# Side-chain swaps in a nanobody against archaeal V-type ATP synthase subunit F

Target, V-type ATP synthase subunit F: MNKMAVIGDSETVLPYKAFGFMTFSTTSAECDGIIRKLMSDEEYRIIFIMEEYAEALRDVLKELRASERTFPIVIEVPGIRGSKGNGQEKIKKIVERAVGMDIFSKED

Starting nanobody, numbered straight along its chain: EVKLVESGGGLVQPGGSLRLSCAASGSISSFFVMGWYRQTPGKQRDLVADIYSDGKIKYGDSVKGRFTISRDNTKNTVYLQMNSLKPEDTAVYYCYGLEPDKGPYWGQGTQVTVSS

This is the structural model for those sequences.
Amino acid sequence: MNKMAVIGDSETVLPYKAFGFMTFSTTSAECDGIIRKLMSDEEYRIIFIMEEYAEALRDVLKELRASERTFPIVIEVPGIRGSKGNGQEKIKKIVERAVGMDIFSKED
Amino acid sequence: EVKLVESGGGLVQPGGSLRLSCAASGSISSFFVMGWYRQTPGKQRDLVADIYSDGKIKYGDSVKGRFTISRDNTKNTVYLQMNSLKPEDTAVYYCYGLEPDKGPYWGQGTQVTVSS
Repeated sequence: MNKMAVIGDSETVLPYKAFGFMTFSTTSAECDGIIRKLMSDEEYRIIFIMEEYAEALRDVLKELRASERTFPIVIEVPGIRGSKGNGQEKIKKIVERAVGMDIFSKED
Repeated sequence: EVKLVESGGGLVQPGGSLRLSCAASGSISSFFVMGWYRQTPGKQRDLVADIYSDGKIKYGDSVKGRFTISRDNTKNTVYLQMNSLKPEDTAVYYCYGLEPDKGPYWGQGTQVTVSS
């Protein structure tokens, strides 16, 4: 259980490939089915979702919070249209924060 | 672009069996997951079965023990063996595949009708 994934539109997810993410380019209509497959696989520790899709994923996220599962940790990330300057440095900071959360979950 | 084509649907009596096939127009070796959903009029599309690239299999609760999914990467085909069919299994069955970065693929659907 060491995999990381990102779900969003193609422009938003593409830069995450450089950081070892499995990228899933999709739409708000399809994203619920995709995240449920990732959660059912149980190999994913961290899943990023484009924040513009968060409302479409409300039900699956509620189900996850109600479960006793520690993983995956689901983190919202800004889409290209929601944030100017999604460059390498901003993405690096987002990933570093998520890794830090994961380290705390495992205990130092 | 990969196309998915279902076959094997039809009319069958309760207690009978059917085998659905989903033939892909290209390689399925890169697919993260393939599987089957079904939909009855007025209801949401339900998961029937998934088979993951690592061989992990998941079934919907109402079909566990009666249905079996299998995957043949050399034939680019996924199968659904349906046994002990019930009227409640009547639905349009859709083949589904998910290839990372290239998106999900859906078949056109095949009708399965379980009726005396």

Plausible as they may look, all the structures and binding effects here were computed, not measured.

## D50P

The nanobody's D50, in CDR2, packed against target K37 and formed a salt bridge with it. The thing to know about D50P is that it sharply weakened the predicted interaction. No reliable pose emerged. Proline has neither a charge to offer the lysine nor a backbone NH, so it probably cost the bridge and may have distorted the strand.

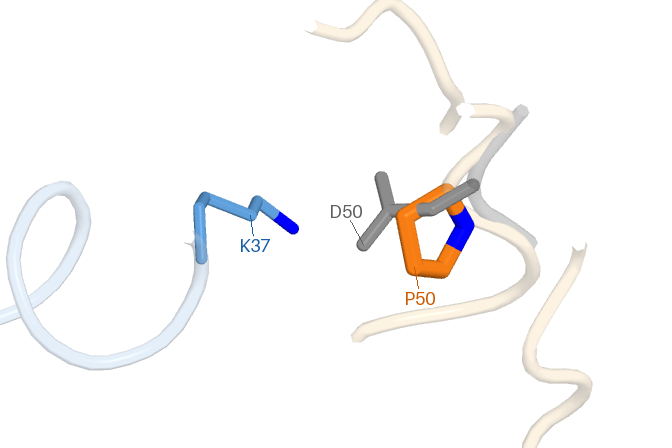
D50P beside target K37, with the old side chain gray, the new one orange and target residues blue. Here and below, any dashes link polar atoms that lie close in one sampled model; some don't hold up in repeat predictions, and the text doesn't count them.

## Y52K

Also in CDR2, Y52 lay against target K37 and D41 and hydrogen-bonded to the K37 backbone. As a result of Y52K, a great deal of predicted affinity was lost. The model could not place the mutant with confidence. Lysine might seem a good partner for D41, but it gave up a broad ring and put positive charge near K37, either of which could have hurt.

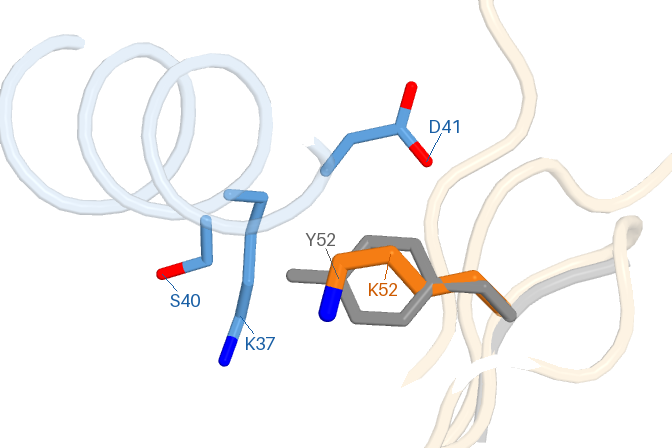
Y52K with target K37, S40 and D41.

## D101N

In CDR3, D101 made a salt bridge with target K17 and both packed against and hydrogen-bonded to T23, including backbone to backbone. Set against the baseline, the D101N mutant's predicted binding was superior, and it became the new baseline.

N101 traded the salt bridge for a backbone hydrogen bond to K17, packed on K17 and M22, and added a bond to the T23 backbone. An amide can donate as well as accept hydrogen bonds, which may suit this exposed strand. CDR2 adjusted too: Y52 reached target S40, K56 moved its bond from the target's D41 backbone to that of S40, and D54 no longer sat close to the like-charged target D41 and E43.

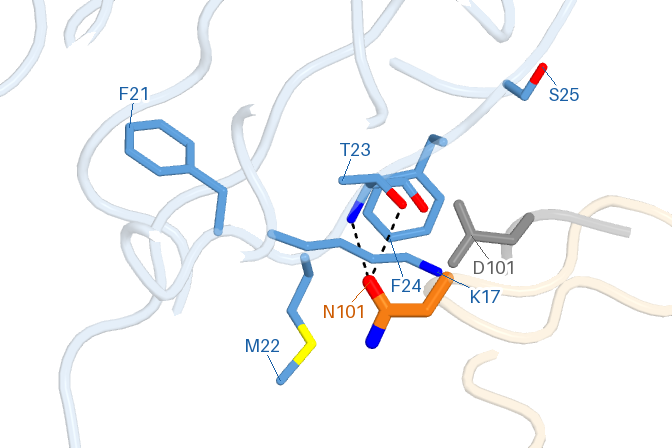
D101N with target K17 and the stretch from F21 to S25.

## F32L

F32, in CDR1, rested against target K37, L38, D41 and Y44. The F32L mutant's modelled grip was much tighter than before, so the swap was kept.

Leucine itself touched less, just D41 and Y44, but the nanobody's Y52 picked up target D41, its K58 reached S40, and its L98 reached K37. The smaller side chain probably let the surrounding residues settle against the helix.

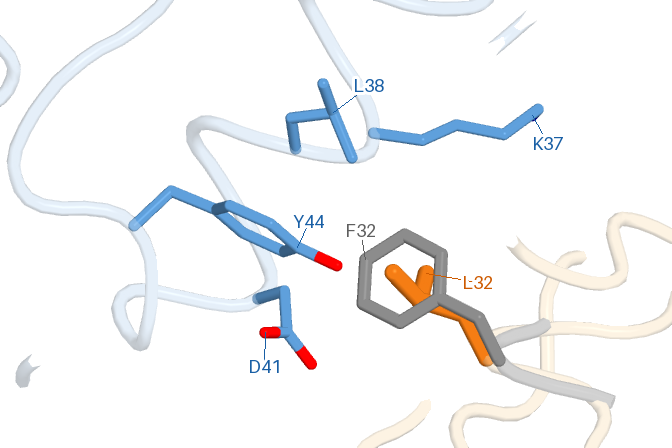
F32L among target K37, L38, D41 and Y44.

## L32I+L98V

L32 sat on target D41 and Y44, while L98 in CDR3 packed on F24, I34 and K37. With L32I+L98V, predicted binding got much worse, and no trustworthy pose was found. Both replacements branch right next to the backbone, and valine is also shorter, so poor fit seemed likely. This mutant alone could not show which swap mattered.

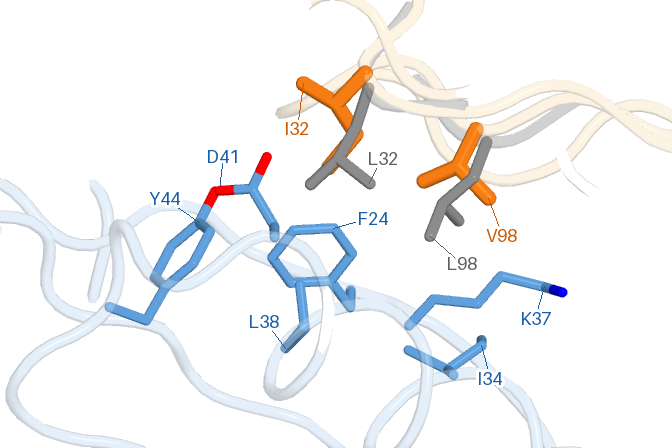
L32I+L98V with target F24, I34, K37, L38, D41 and Y44.

## V33A+D54S

V33 in CDR1 packed on target K37, and D54 in CDR2 had no stable contact. V33A+D54S was computed to be favorable for binding, and both swaps joined the baseline.

A33 only grazed K37 and S54 still made no lasting contact. The nanobody's K56 gained a salt bridge with target E42, while its K58 stopped packing on S40. Removing a negative charge near an acidic patch may have helped, as may the extra room at position 33, but neither swap was tried alone.

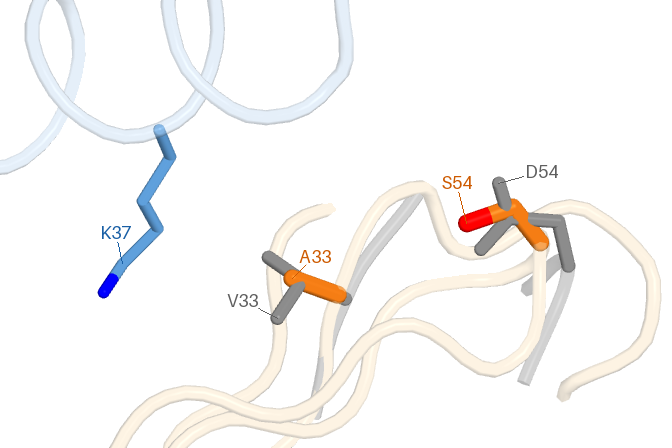
V33A+D54S, shown with target K37.

## L32K+N101L

In this baseline, L32 touched target K37, D41 and Y44, and N101 was hydrogen-bonded to K17 and T23. The thing to know about L32K+N101L is that it greatly weakened the modelled interaction.

The nanobody landed in a different pose. K32 bonded to target S67 and the backbones of L64 and R69, while L101 packed on I49, L61 and E76. Burying a charge at one position and losing a polar amide at the other could each have undermined the original fit.

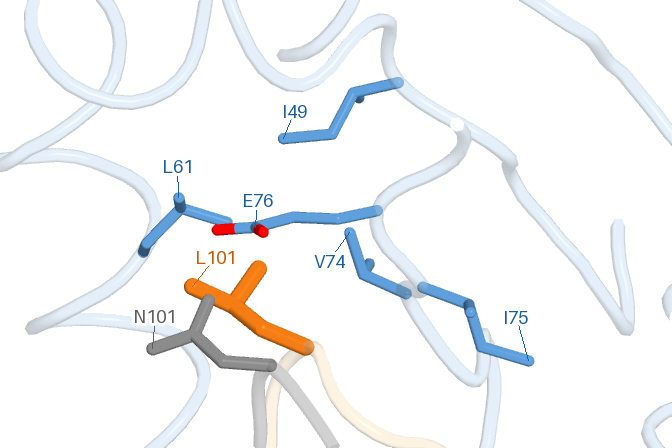
N101L with target I49, L61, V74, I75 and E76.

## Y96K

Y96, at the base of CDR3, packed against target K37. As a result of Y96K, predicted affinity fell steeply.

K96 merely brushed target E30. The nanobody's framework Y37 lost its hydrogen bond and packing with K37, and L32 slipped from target Y44 to L38. New contacts from A33 to target K37 and from S53 to D41 did not compensate. The ring probably helped hold K37 in place, a job poorly suited to another lysine.

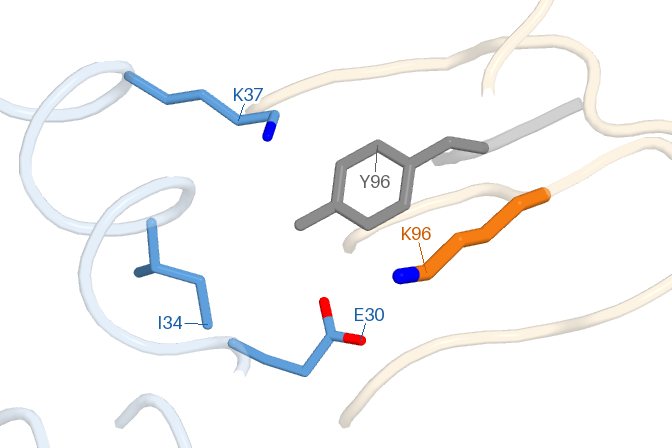
Y96K with target E30, I34 and K37.

## N101D

This swap restored the starting residue where N101 touched target K17, M22 and T23. Compared with the baseline, the mutant's predicted binding was far inferior.

Aspartate kept the packing and the bonds to T23, but lost the backbone hydrogen bond to K17 and did not recover its old salt bridge. That small change hardly explains so large a drop, though a carboxylate may be costly to bury here. Asparagine had now been preferred in both directions.

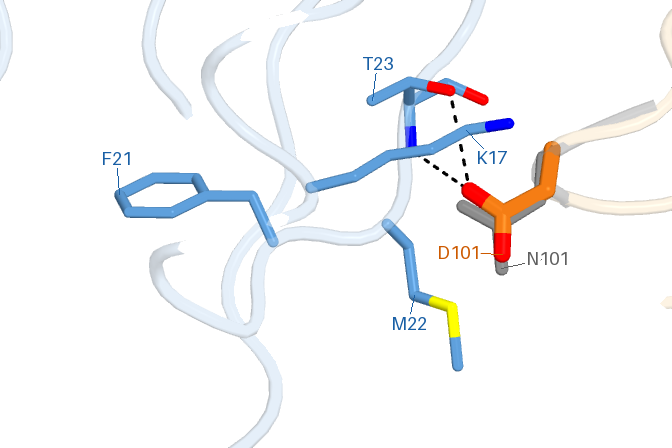
N101D with target K17, F21, M22 and T23.

## Y52H+P100V

Y52 covered target K37, S40 and D41, and P100 in CDR3 lay on M22 and F24. The Y52H+P100V mutant's predicted grip was much looser than before, with no dependable pose. Histidine offers a smaller, more polar ring, and valine lacks proline's hold on the backbone. Either could have been responsible.

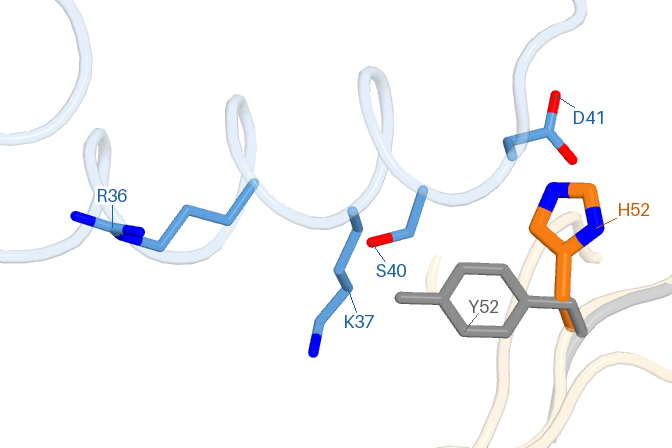
Y52H with target R36, K37, S40 and D41.

## L98G+P100L

Together, L98 and P100 covered the target's hydrophobic M22, F24 and I34, with L98 also touching K37. When it came to L98G+P100L, computed binding got far worse, and the placement was uncertain. Glycine removed a packing side chain altogether, and both swaps would be expected to make CDR3 floppier.

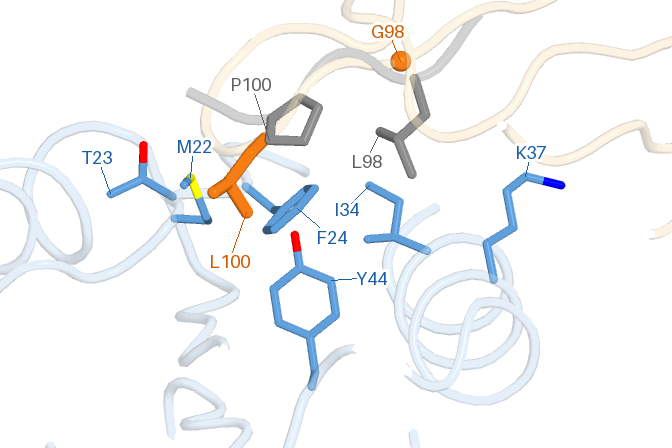
L98G+P100L with target M22, T23, F24, I34, K37 and Y44.

## D50Q

D50 still held its salt bridge with target K37. D50Q was predicted to be strongly unfavorable for binding, and it gave no convincing pose. Glutamine is polar and much gentler on a backbone than proline, so the simplest reading of both mutants was that this spot needs a negative charge, perhaps on a short side chain.

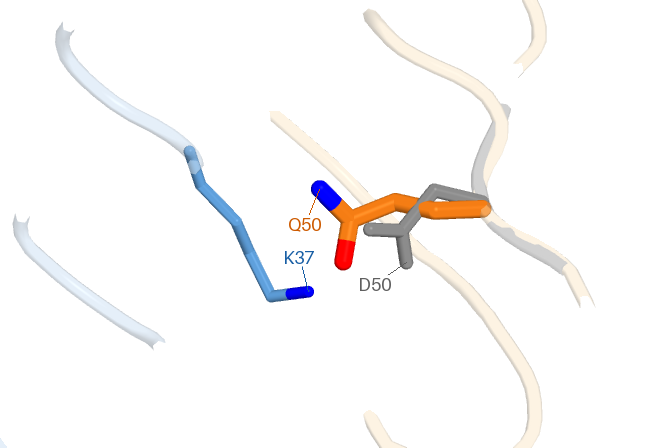
D50Q beside target K37.

## S53T+P100Y

S53 in CDR2 only skimmed target D41, whereas P100 packed on M22 and F24. The thing to know about S53T+P100Y is that it severely weakened the predicted interaction. No pose could be trusted. A bulky tyrosine in place of a compact proline looked the likelier culprit, though threonine's contribution was not separated out.

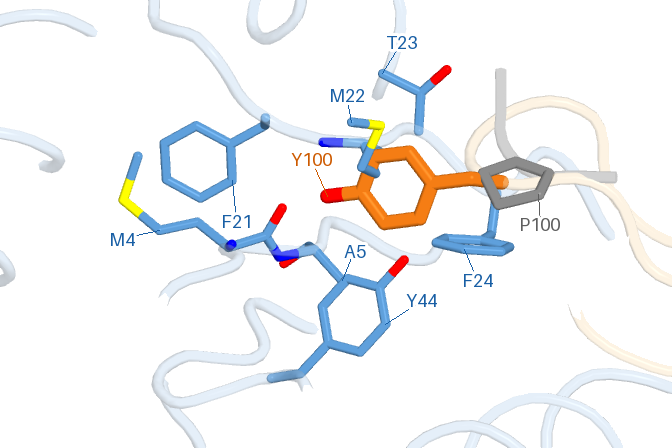
P100Y with target M4, A5, F21 through F24, and Y44.

## A33D+D50G

A33 lightly touched target K37, the salt-bridge partner of D50. As a result of A33D+D50G, much of the modelled affinity was lost, and the nanobody found no clear pose. The pair effectively moved the carboxylate from CDR2 to CDR1. Its exact position may therefore matter, although glycine's flexibility or crowding at position 33 could also have contributed.

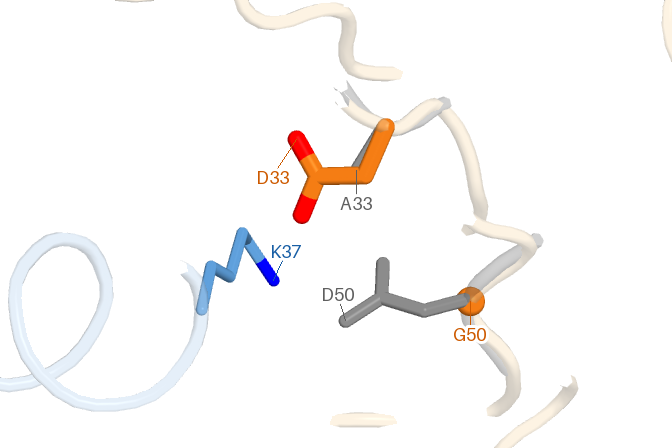
A33D+D50G around target K37.

## L98D+P100I

These swaps replaced L98, on target F24, I34 and K37, and P100, on M22 and F24. Against the baseline, the mutant's computed binding proved far inferior.

The pose changed, with D98 forming salt bridges to target R58 and R65, and I100 packing on L61, V74 and E76. Aspartate probably fit badly on the original hydrophobic patch, though proline was lost too. New salt bridges elsewhere were no sign of a better design.

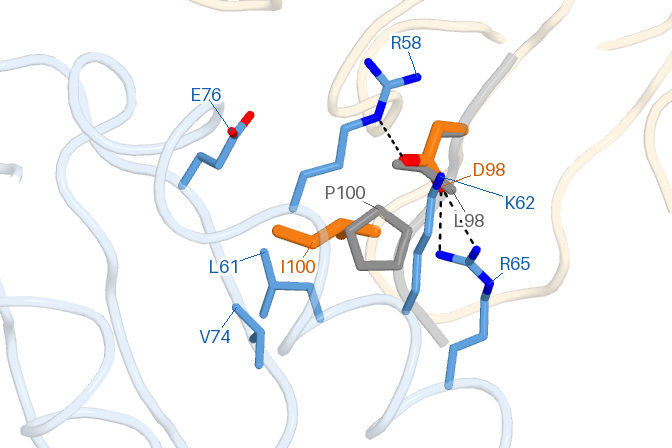
L98D+P100I with target R58, L61, K62, R65, V74 and E76.

## L98V

Here L98, packed on target F24, I34 and K37, was swapped by itself. The mutant's predicted grip was far looser than before, and its pose could not be pinned down. Valine is hydrophobic too, so leucine's reach and shape probably mattered. This swap was enough to account for the earlier L32I+L98V result, leaving the effect of L32I unknown.

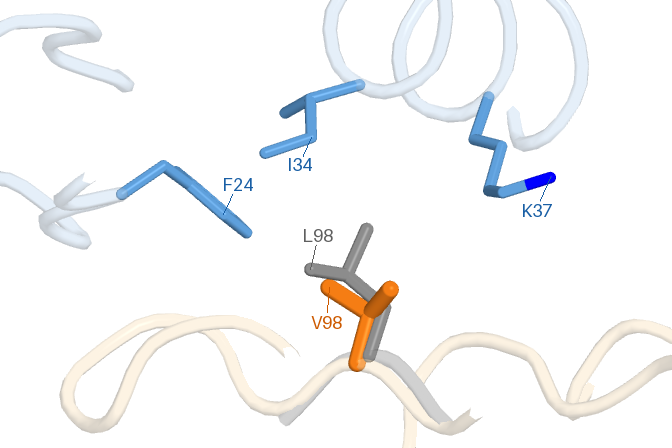
L98V with target F24, I34 and K37.

## S53N+K58I

In CDR2, S53 made glancing contact with target D41, and K58 hydrogen-bonded to S40. With S53N+K58I, predicted binding got considerably worse.

The pose shifted: N53 just grazed target V99, I58 had no steady partner, and the nanobody's N101 lost its backbone bond to target K17. Isoleucine cannot replace lysine's side-chain hydrogen bond, but the contacts did not reveal which swap caused the shift.

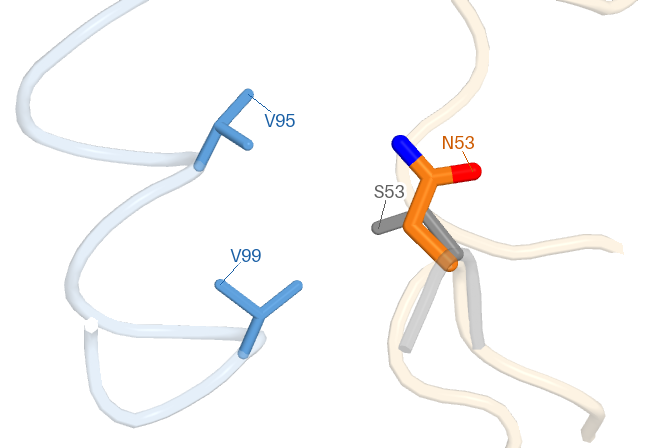
S53N with target V95 and V99.

## What this target wants from a binder

The best design was F32L+V33A+D54S+D101N, with a confidently modelled interface and far better predicted binding than the start.

Its sequence: EVKLVESGGGLVQPGGSLRLSCAASGSISSFLAMGWYRQTPGKQRDLVADIYSSGKIKYGDSVKGRFTISRDNTKNTVYLQMNSLKPEDTAVYYCYGLEPNKGPYWGQGTQVTVSS

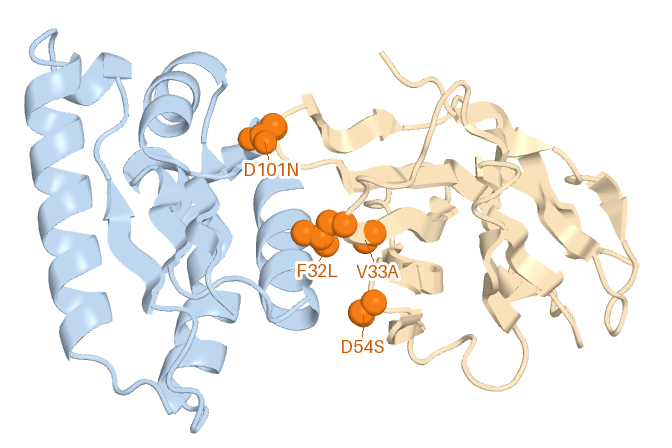
The whole final complex, with the target pale blue, the nanobody pale orange and side chains that differ from the start as orange spheres.

The predictions favor surrounding target K37 with a carboxylate at nanobody position 50 and tyrosines at 37, 52 and 96, although Y37 was never varied. Leucine was preferred to phenylalanine at 32, against target K37, D41 and Y44. Nearby, the nanobody's K56 and K58 supplied polar contacts to target S40 and E42, and small neutral residues at 33 and 54 helped as a pair.

In CDR3, the models favor leucine at 98 to span target F24 and I34, and a neutral asparagine at 101 to hydrogen-bond along T23. Proline at 100, over target M22 and F24, looks worth keeping, though it was only ever replaced alongside another swap.

The predictions argue against removing the charge at 50, putting lysine in place of the tyrosines around target K37, shortening 98, or returning an acid to 101.